Q: The target is pyruvate synthase, possibly just one domain of it: MYEIRIHSRGGQGGVTAAKLLALAAFRDGKHATACPFYGAERRGAPVVSFVRIDDEPIKVYSQIHEPDLVIVLDTSIMDVVDVLDGLKADGTVLLNSAHPVAGCNGTCRHVDLTGIALAQNLVIAGSPILNTPVLGALAKMGVVTLPSAEQAIREMFSDERNVKAARAAYEELKI

The starting design is a 68-residue minibinder: GLSLNEVMAEVFQLVHEGDLKKAEKFLKKHANVNDIDLDEIKEFTPYLSDKKVLKAVYDMIKRLKEEQ

A model of the two together, with the target as the first chain:
């Protein structure tokens, strides 16, 4: 069982990223679940999403308190939420940041998903789209395969800039 | 307070365990059912292996909305 917790702000696409990741894992022949609900939360509020991936059918639906992977789509959330809470000792962190962030326990990776989305003009209502480039970063980390990440993106979005952004993030993330 | 995702994760878990009465009580304590979009529950379906759990959660929330 591989357990993933996604921290985002409302309107940043964290919920959609959870759906895309689960679909990509399904296209890889895995079992996956996503808890992608949003309530009536305001734009900019912290949002948590949960994804599970396994080779066997998944029978657990509860919150992820001890994640294997934490994804932070907006590092400003770290000022008000302990995003690393419960992260396993061998767990990893993926940050949307152009630079390393101090105080990151475990293995921390960073990539400028915002910069990638802006470079592709991948913007809706003034906000860069993060949910598709993040799939490319996750593919680089081996969470899903790149072909399955691209397939999931194409099933949900017709604009090829989304696949280009994922490929850019795949190439840009250093591990 | 718990976010809607946190509340719904626990509701799905309790329903999976067969504790529908406890799931309903927990949902009503921590969320306003009118804030839950039934179409978002349907979007969950492609990623769940147990459609019975999903249907039970859907039917519970639909009924609670109708009682409001």
């Amino acid at each position: 069982m591989y357990e993933i917790r996604i921290h985002s702000r409302g309107g940043q696409g964290g919920v959609t990223a959870a759906k895309l990741l689960a679909l990509a894992a399904f296209r890889d022949g895995k079992h996956a679940t996503a808890c992608p609900f949003y309530g009536a939360e305001r734009r900019g509020a912290p949002v948590v999403s949960f994804v599970r991936i396994d080779d066997e059918p998944i029978k657990v639906y509860s919150q992820i308190h001890e994640p294997d992977l934490v994804i932070v789509l907006d590092t400003s959330i770290m000022d008000v939420v302990d995003v690393l809470d419960g992260l396993k000792a061998d767990g990893t962190v993926l940050l949307n940041s152009a630079h390393p962030v101090a105080g990151c326990n475990g293995t921390c990776r960073h990539v400028d998903l915002t910069g990638i989305a802006l470079a592709q003009n991948l913007v809706i209502a003034g906000s860069p789209i993060l949910n598709t480039p993040v799939l490319g970063a996750l593919a680089k980390m081996g969470v899903v395969t790149l072909p399955s990440a691209e397939q999931a993106i194409r099933e949900m979005f017709s604009d090829e800039r989304n696949v280009k952004a994922a490929r850019a993030a795949y190439e840009e993330l250093k591990i | 307070g718990l976010s809607l995702n946190e509340v719904m994760a626990e509701v799905f878990q309790l329903v999976h365990e067969g504790d529908l009465k406890k799931a309903e009580k927990f949902l009503k304590k921590h969320a306003n059912v009118n804030d839950i979009d039934l179409d978002e529950i349907k979007e969950f379906t492609p990623y769940l292996s147990d459609k019975k759990v999903l249907k039970a959660v859907y039917d519970m929330i639909k009924r609670l909305k109708e009682e409001q």

How does it sit?

A: Its first helix lies along target F37, V48, F50 and the K59–Q63 loop. Its third helix and the following loop cover the target's A34–F37 stretch and reach the helix bearing K19 and L23. All structures and binding outcomes here come from computation, and none from measurement.

Q: What happens with F12R and E40D?

A: The pair is predicted to be damaging. Binder F12 rests against target F37 and Y61, and binder E40 also meets F37. The mutant has no reliable pose. A charge between those rings plausibly suits them poorly, but neither substitution is isolated.

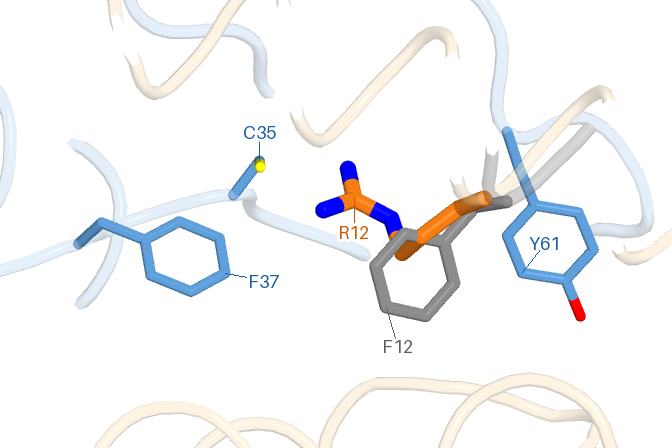
F12R near target C35, F37 and Y61, with the old side chain gray, the new one orange and target residues blue. Dashes in these pictures mark polar contacts in a single prediction; a bond that most other predictions lack is treated as absent in the text.

Q: And E10D with V53P?

A: This mutant is predicted to be advantageous and becomes the running best. The shorter D10 keeps the hydrogen bond to target Q63's backbone and adds bonding and packing with that residue. Binder position 53 only grazes target Y61 either way. The contacts point toward D10, though the credit stays shared.

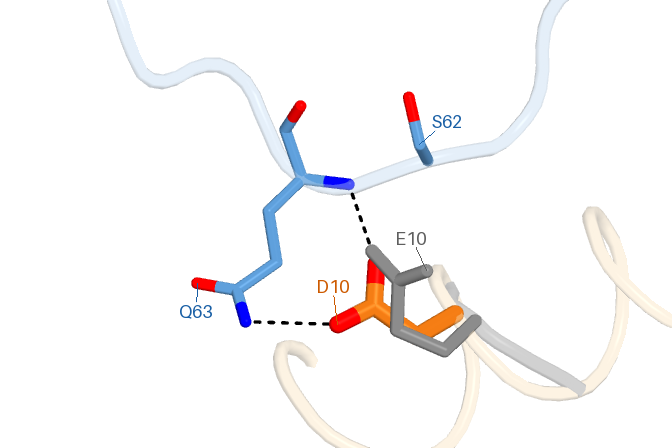
E10D beside target S62 and Q63.

Q: What about S3V, N5L and D10H?

A: Together they are predicted to be severely damaging, and the pose becomes uncertain. Binder S3 hardly meets the target, but N5 hydrogen-bonds to the backbone of target C35, F37 and V48, which a leucine side chain cannot do. Histidine may also upset the fit at target Q63.

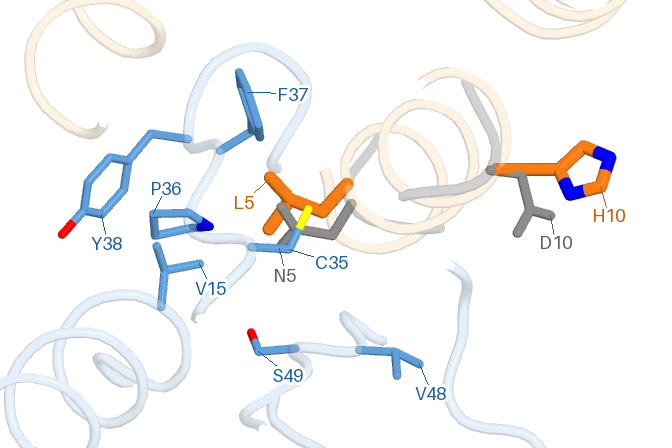
N5L and D10H, overlaid on the earlier pose, with target C35, F37 and V48.

Q: How do D10E, E40L and P53Y fare?

A: The prediction is heavily damaging, with no dependable pose. The mutant gives up the aspartate at target Q63, removes binder E40's means of bonding to target Y38's backbone, and puts a bulky ring at 53. Their effects cannot be separated.

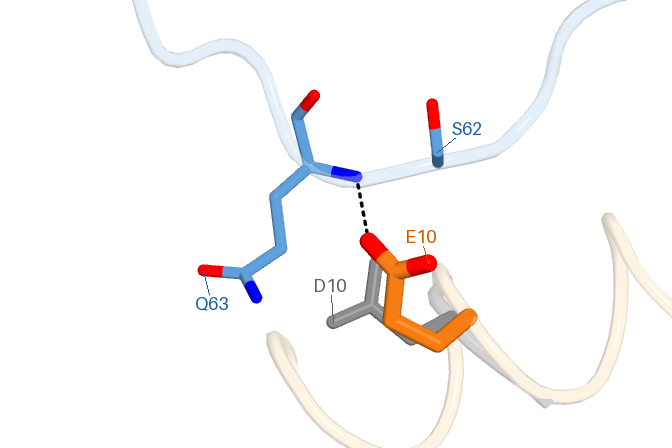
D10E beside target S62 and Q63.

Q: What does L48Q do alone?

A: It is predicted to be advantageous and joins the running best. Leucine lies against target T33 and Y61, whereas glutamine meets I58 and hydrogen-bonds to Y61. Binder F44 also gains a backbone bond with target A34, though some contacts elsewhere go. An amide probably suits this partly polar patch.

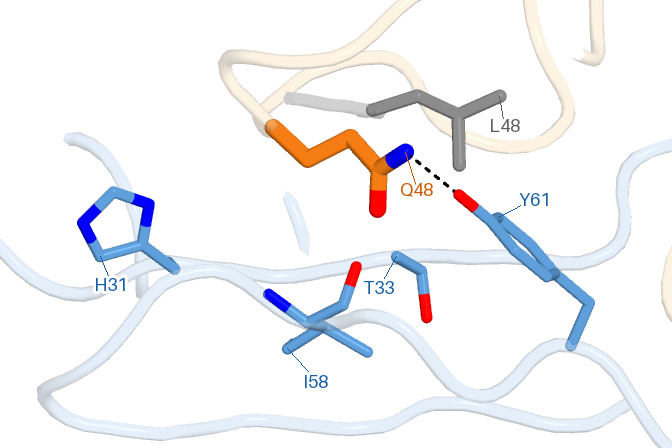
L48Q among target H31, T33, I58 and Y61.

Q: And D10E, E40G and Q48R?

A: That combination is predicted to be very damaging. Binder E10 loses hold of target Q63, and G40 only brushes P36 where glutamate met F37. Binder R48 leaves target I58 and Y61 for F26, G29 and H31. Its new contacts apparently fail to offset the losses.

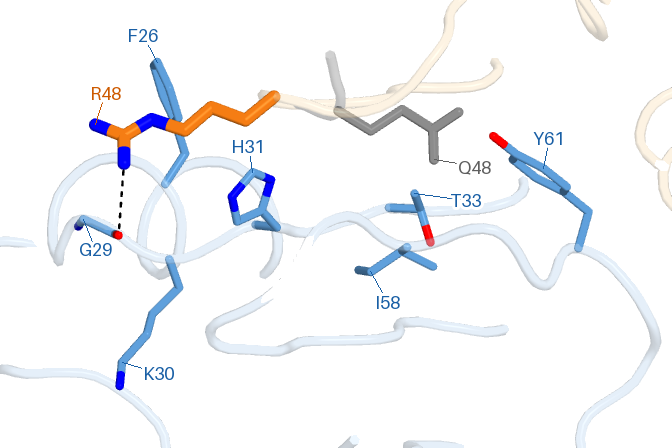
Q48R with target F26, G29, H31, I58 and Y61.

Q: What of Q13D with E40L?

A: These are predicted to be strongly damaging, leaving no trustworthy pose. Binder Q13 hydrogen-bonds to the backbone of target Y61 and S62, and aspartate is shorter and cannot donate such bonds. That is a plausible cause, although binder E40, against target F37, changes too.

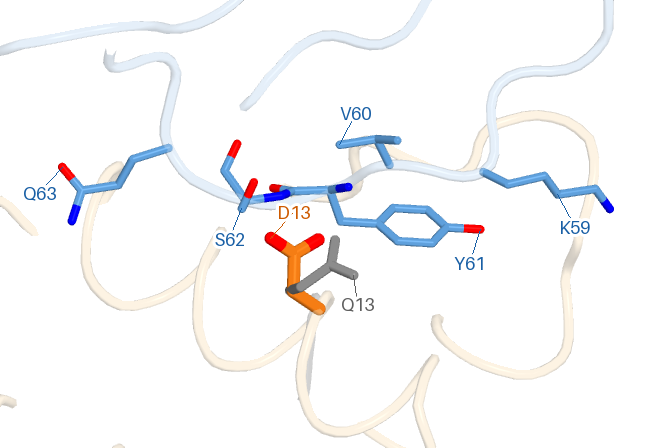
Q13D, overlaid on the earlier pose, along target K59–Q63.

Q: How about H16Y, E40L and F44L?

A: The trio is predicted to be advantageous, and all three carry forward. Binder Y16 stays against target K59 and Y61 but lacks histidine's bond to the K59 backbone. L40 meets target G39 instead of F37. L44 touches target P36 and Y38, less than phenylalanine covered, while binder Y47 now makes the backbone bond with A34. The interface seems to resettle, so no one substitution earns the credit.

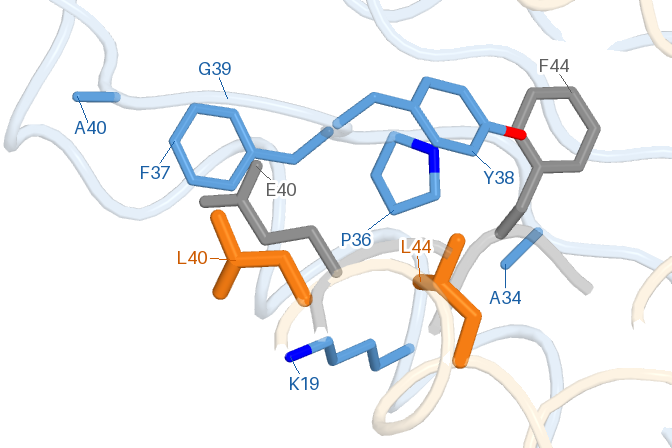
F44L and E40L near target P36–G39, with the old binder overlaid on the new pose.

Q: What about N5T and D37E?

A: They are predicted to be advantageous, giving a new running best. Binder T5 keeps the hydrogen bond to target V48's backbone and trades contact with F37 for C35, V48 and F50. Threonine's hydroxyl and methyl seem suited to this mixed site. Binder E37 loses aspartate's backbone bond with target Y38 and finds no lasting partner.

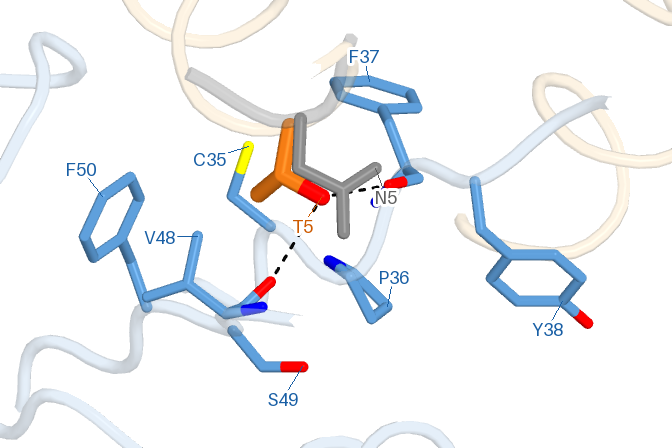
N5T among target C35, F37, V48 and F50.

Q: And Q13N with D35Q?

A: A sharply damaging effect is predicted, with no credible pose. Asparagine keeps the amide but may be too short to reach the backbone of target Y61 and S62. Binder D35 only skims target G39, though its replacement could still matter.

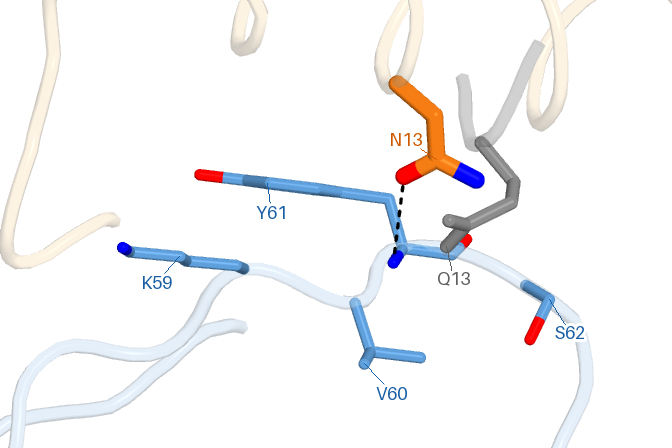
Q13N along target K59–S62.

Q: How do T5N, E43T and L54G do?

A: They are predicted to be highly damaging. Binder N5 bonds to the backbone of target F37 and V48 but loses threonine's packing. T43 loses the salt bridge to target K19, and G54 loses leucine's contact with F37. Any of these could contribute.

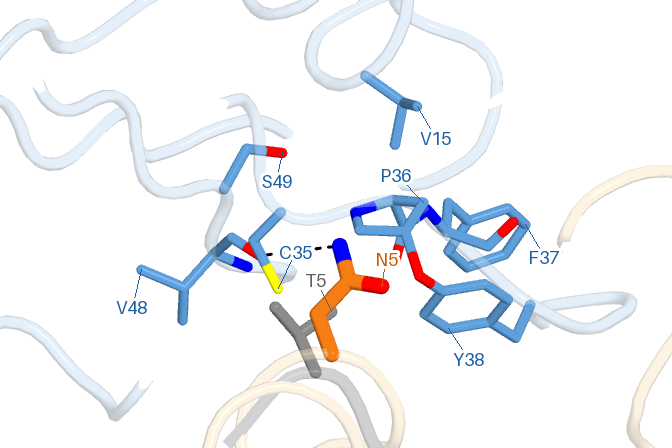
T5N near target C35, F37 and V48.

Q: What about T5N alone?

A: Even alone, it is predicted to be very damaging. Asparagine again bonds to the target backbone but gives up packing against C35, V48 and F50. This suggests that threonine's nonpolar fit matters more here than extra hydrogen bonding.

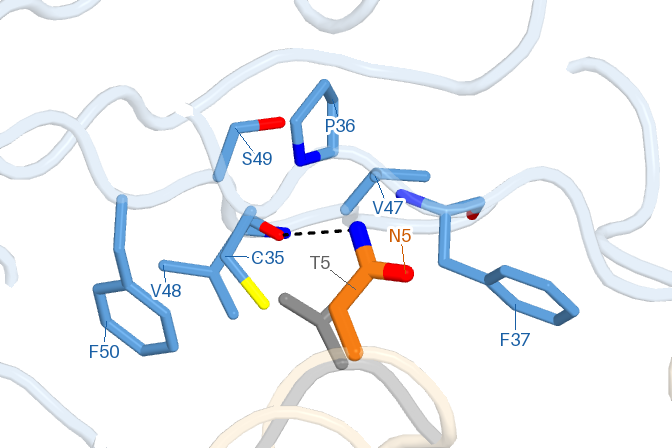
T5N with target C35, F37, V48 and F50.

Q: And E43T alone?

A: This too is predicted to be severely damaging. Threonine can hydrogen-bond to target K19, but the salt bridge is gone, and binder S49 slips off target F26 and H31. The negative charge, and perhaps glutamate's reach, appear important.

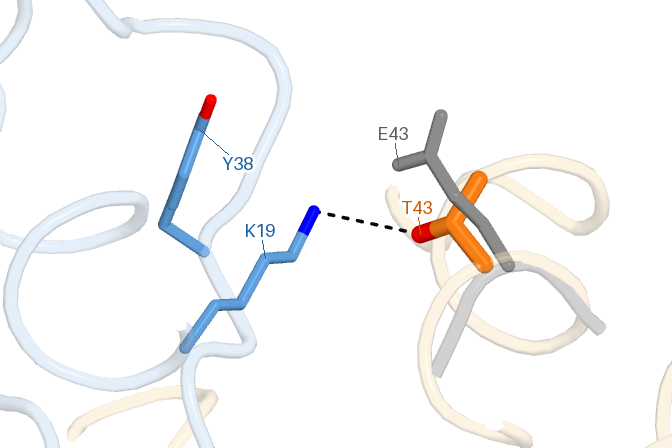
E43T near target K19 and Y38.

Q: What happens with T5N and Q13D?

A: The mutant is predicted to be strongly damaging. Binder N5 shifts to target F37, Y38 and Q63, while D13 keeps a bond to Y61's backbone but loses S62. Binder E6 and A9 both leave target F50, suggesting that the first helix is displaced.

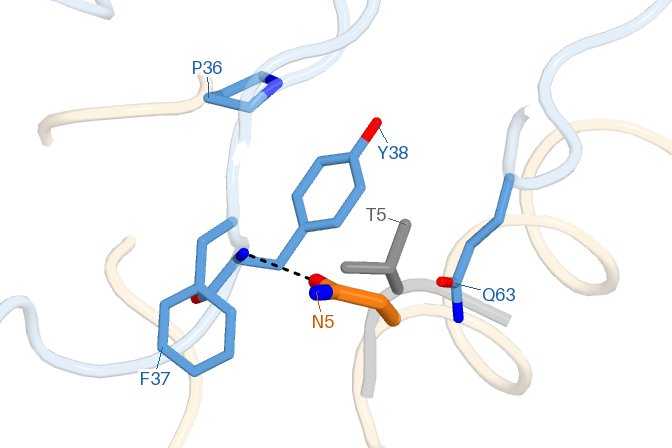
T5N near target F37, Y38 and Q63, with the old binder overlaid on the new pose.

Q: What does P53D do?

A: It is predicted to be heavily damaging. Both residues only graze target Y61, so direct contacts don't explain it. Binder Y47 loses target A34 and M156, and S49 loses F26. One possibility is that aspartate disturbs the neighbouring binder loop.

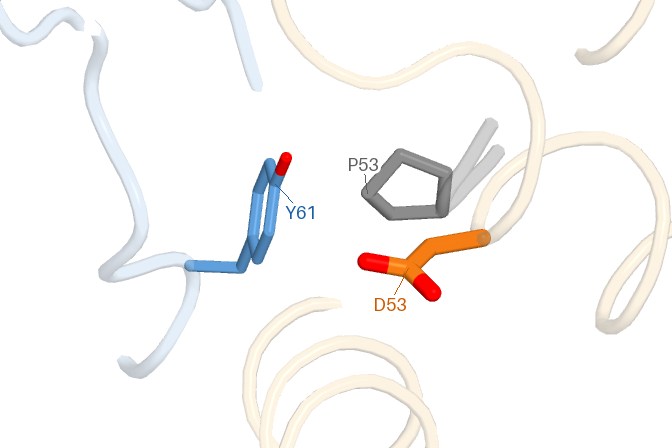
P53D near target Y61.

Q: How about T5N with E43T?

A: Combined, they are predicted to be very damaging, as each is separately. Binder N5 engages target F37, V48 and S49 but misses C35 and F50. T43 scarcely reaches target K19, and binder Y47 loses K19, A34 and M156.

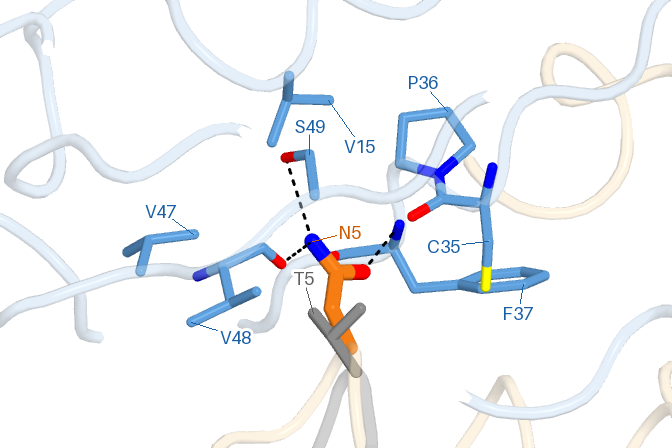
T5N near target C35, F37, V48 and S49.

Q: And T5N with H30N?

A: The predicted effect is strongly damaging. Binder N5 holds target V48 but loses C35 and F50, and neither residue at binder position 30 makes lasting target contact. T5N alone could account for the result.

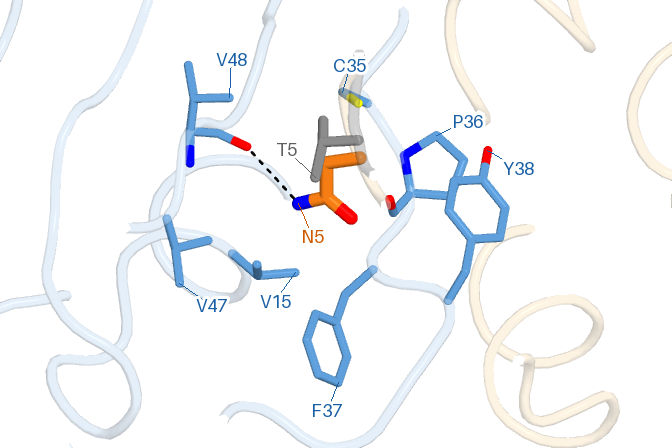
T5N near target C35, F37 and V48.

Q: What about T5N, Q13D and E43T?

A: The set is predicted to be severely damaging, and no reliable pose emerges. It replaces the binder's anchors at target V48, Y61–S62 and K19 all at once, which probably leaves too little to hold it in place.

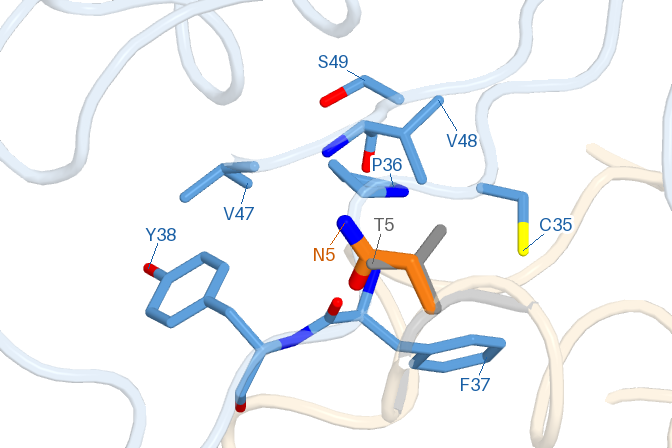
T5N, overlaid on the earlier pose, near target C35, F37 and V48.

Q: Which design is best overall?

A: The mutant that adds N5T and D37E, which also carries E10D, H16Y, E40L, F44L, L48Q and V53P. It is predicted to bind far better than the start, with a confidently modelled interface. Its sequence is: GLSLTEVMADVFQLVYEGDLKKAEKFLKKHANVNDIELDLIKELTPYQSDKKPLKAVYDMIKRLKEEQ

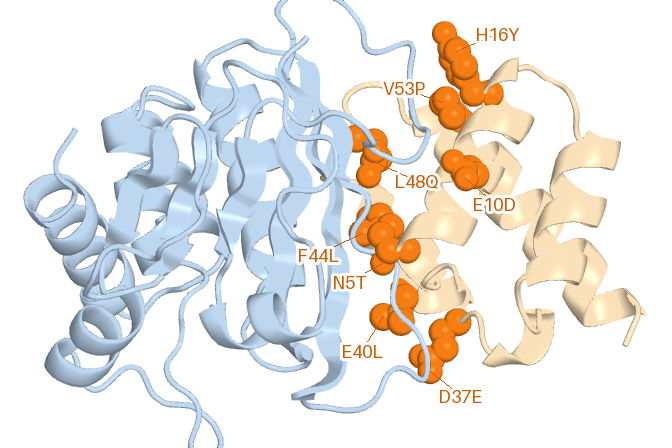
The final complex, with the target pale blue, the binder pale orange and side chains that differ from the start as orange spheres.

Q: What does this target want from a binder?

A: The predictions favor threonine at binder position 5, packing against target C35, V48 and F50 while bonding to V48's backbone. They favor glutamate at 43 opposite target K19, and glutamine over leucine at 48, which ends up beside target T33 and A34. These preferences have single substitutions behind them.

With less direct evidence, they favor binder D10 at target Q63 and Q13 reaching the Y61–S62 backbone. Nonpolar binder residues M8, F12, I41, L44 and L54 surround target F37, with L40 against Y38 and Y16 against K59 and Y61. Binder Y47 and S49 pair with the backbone of target A34 and A32.

They argue against asparagine at 5, removing the charge at 43, and aspartate at 53, even though that position hardly contacts the target. Shortening Q13, or putting arginine at 12 or 48, also looks unfavorable, but those substitutions appear only alongside others.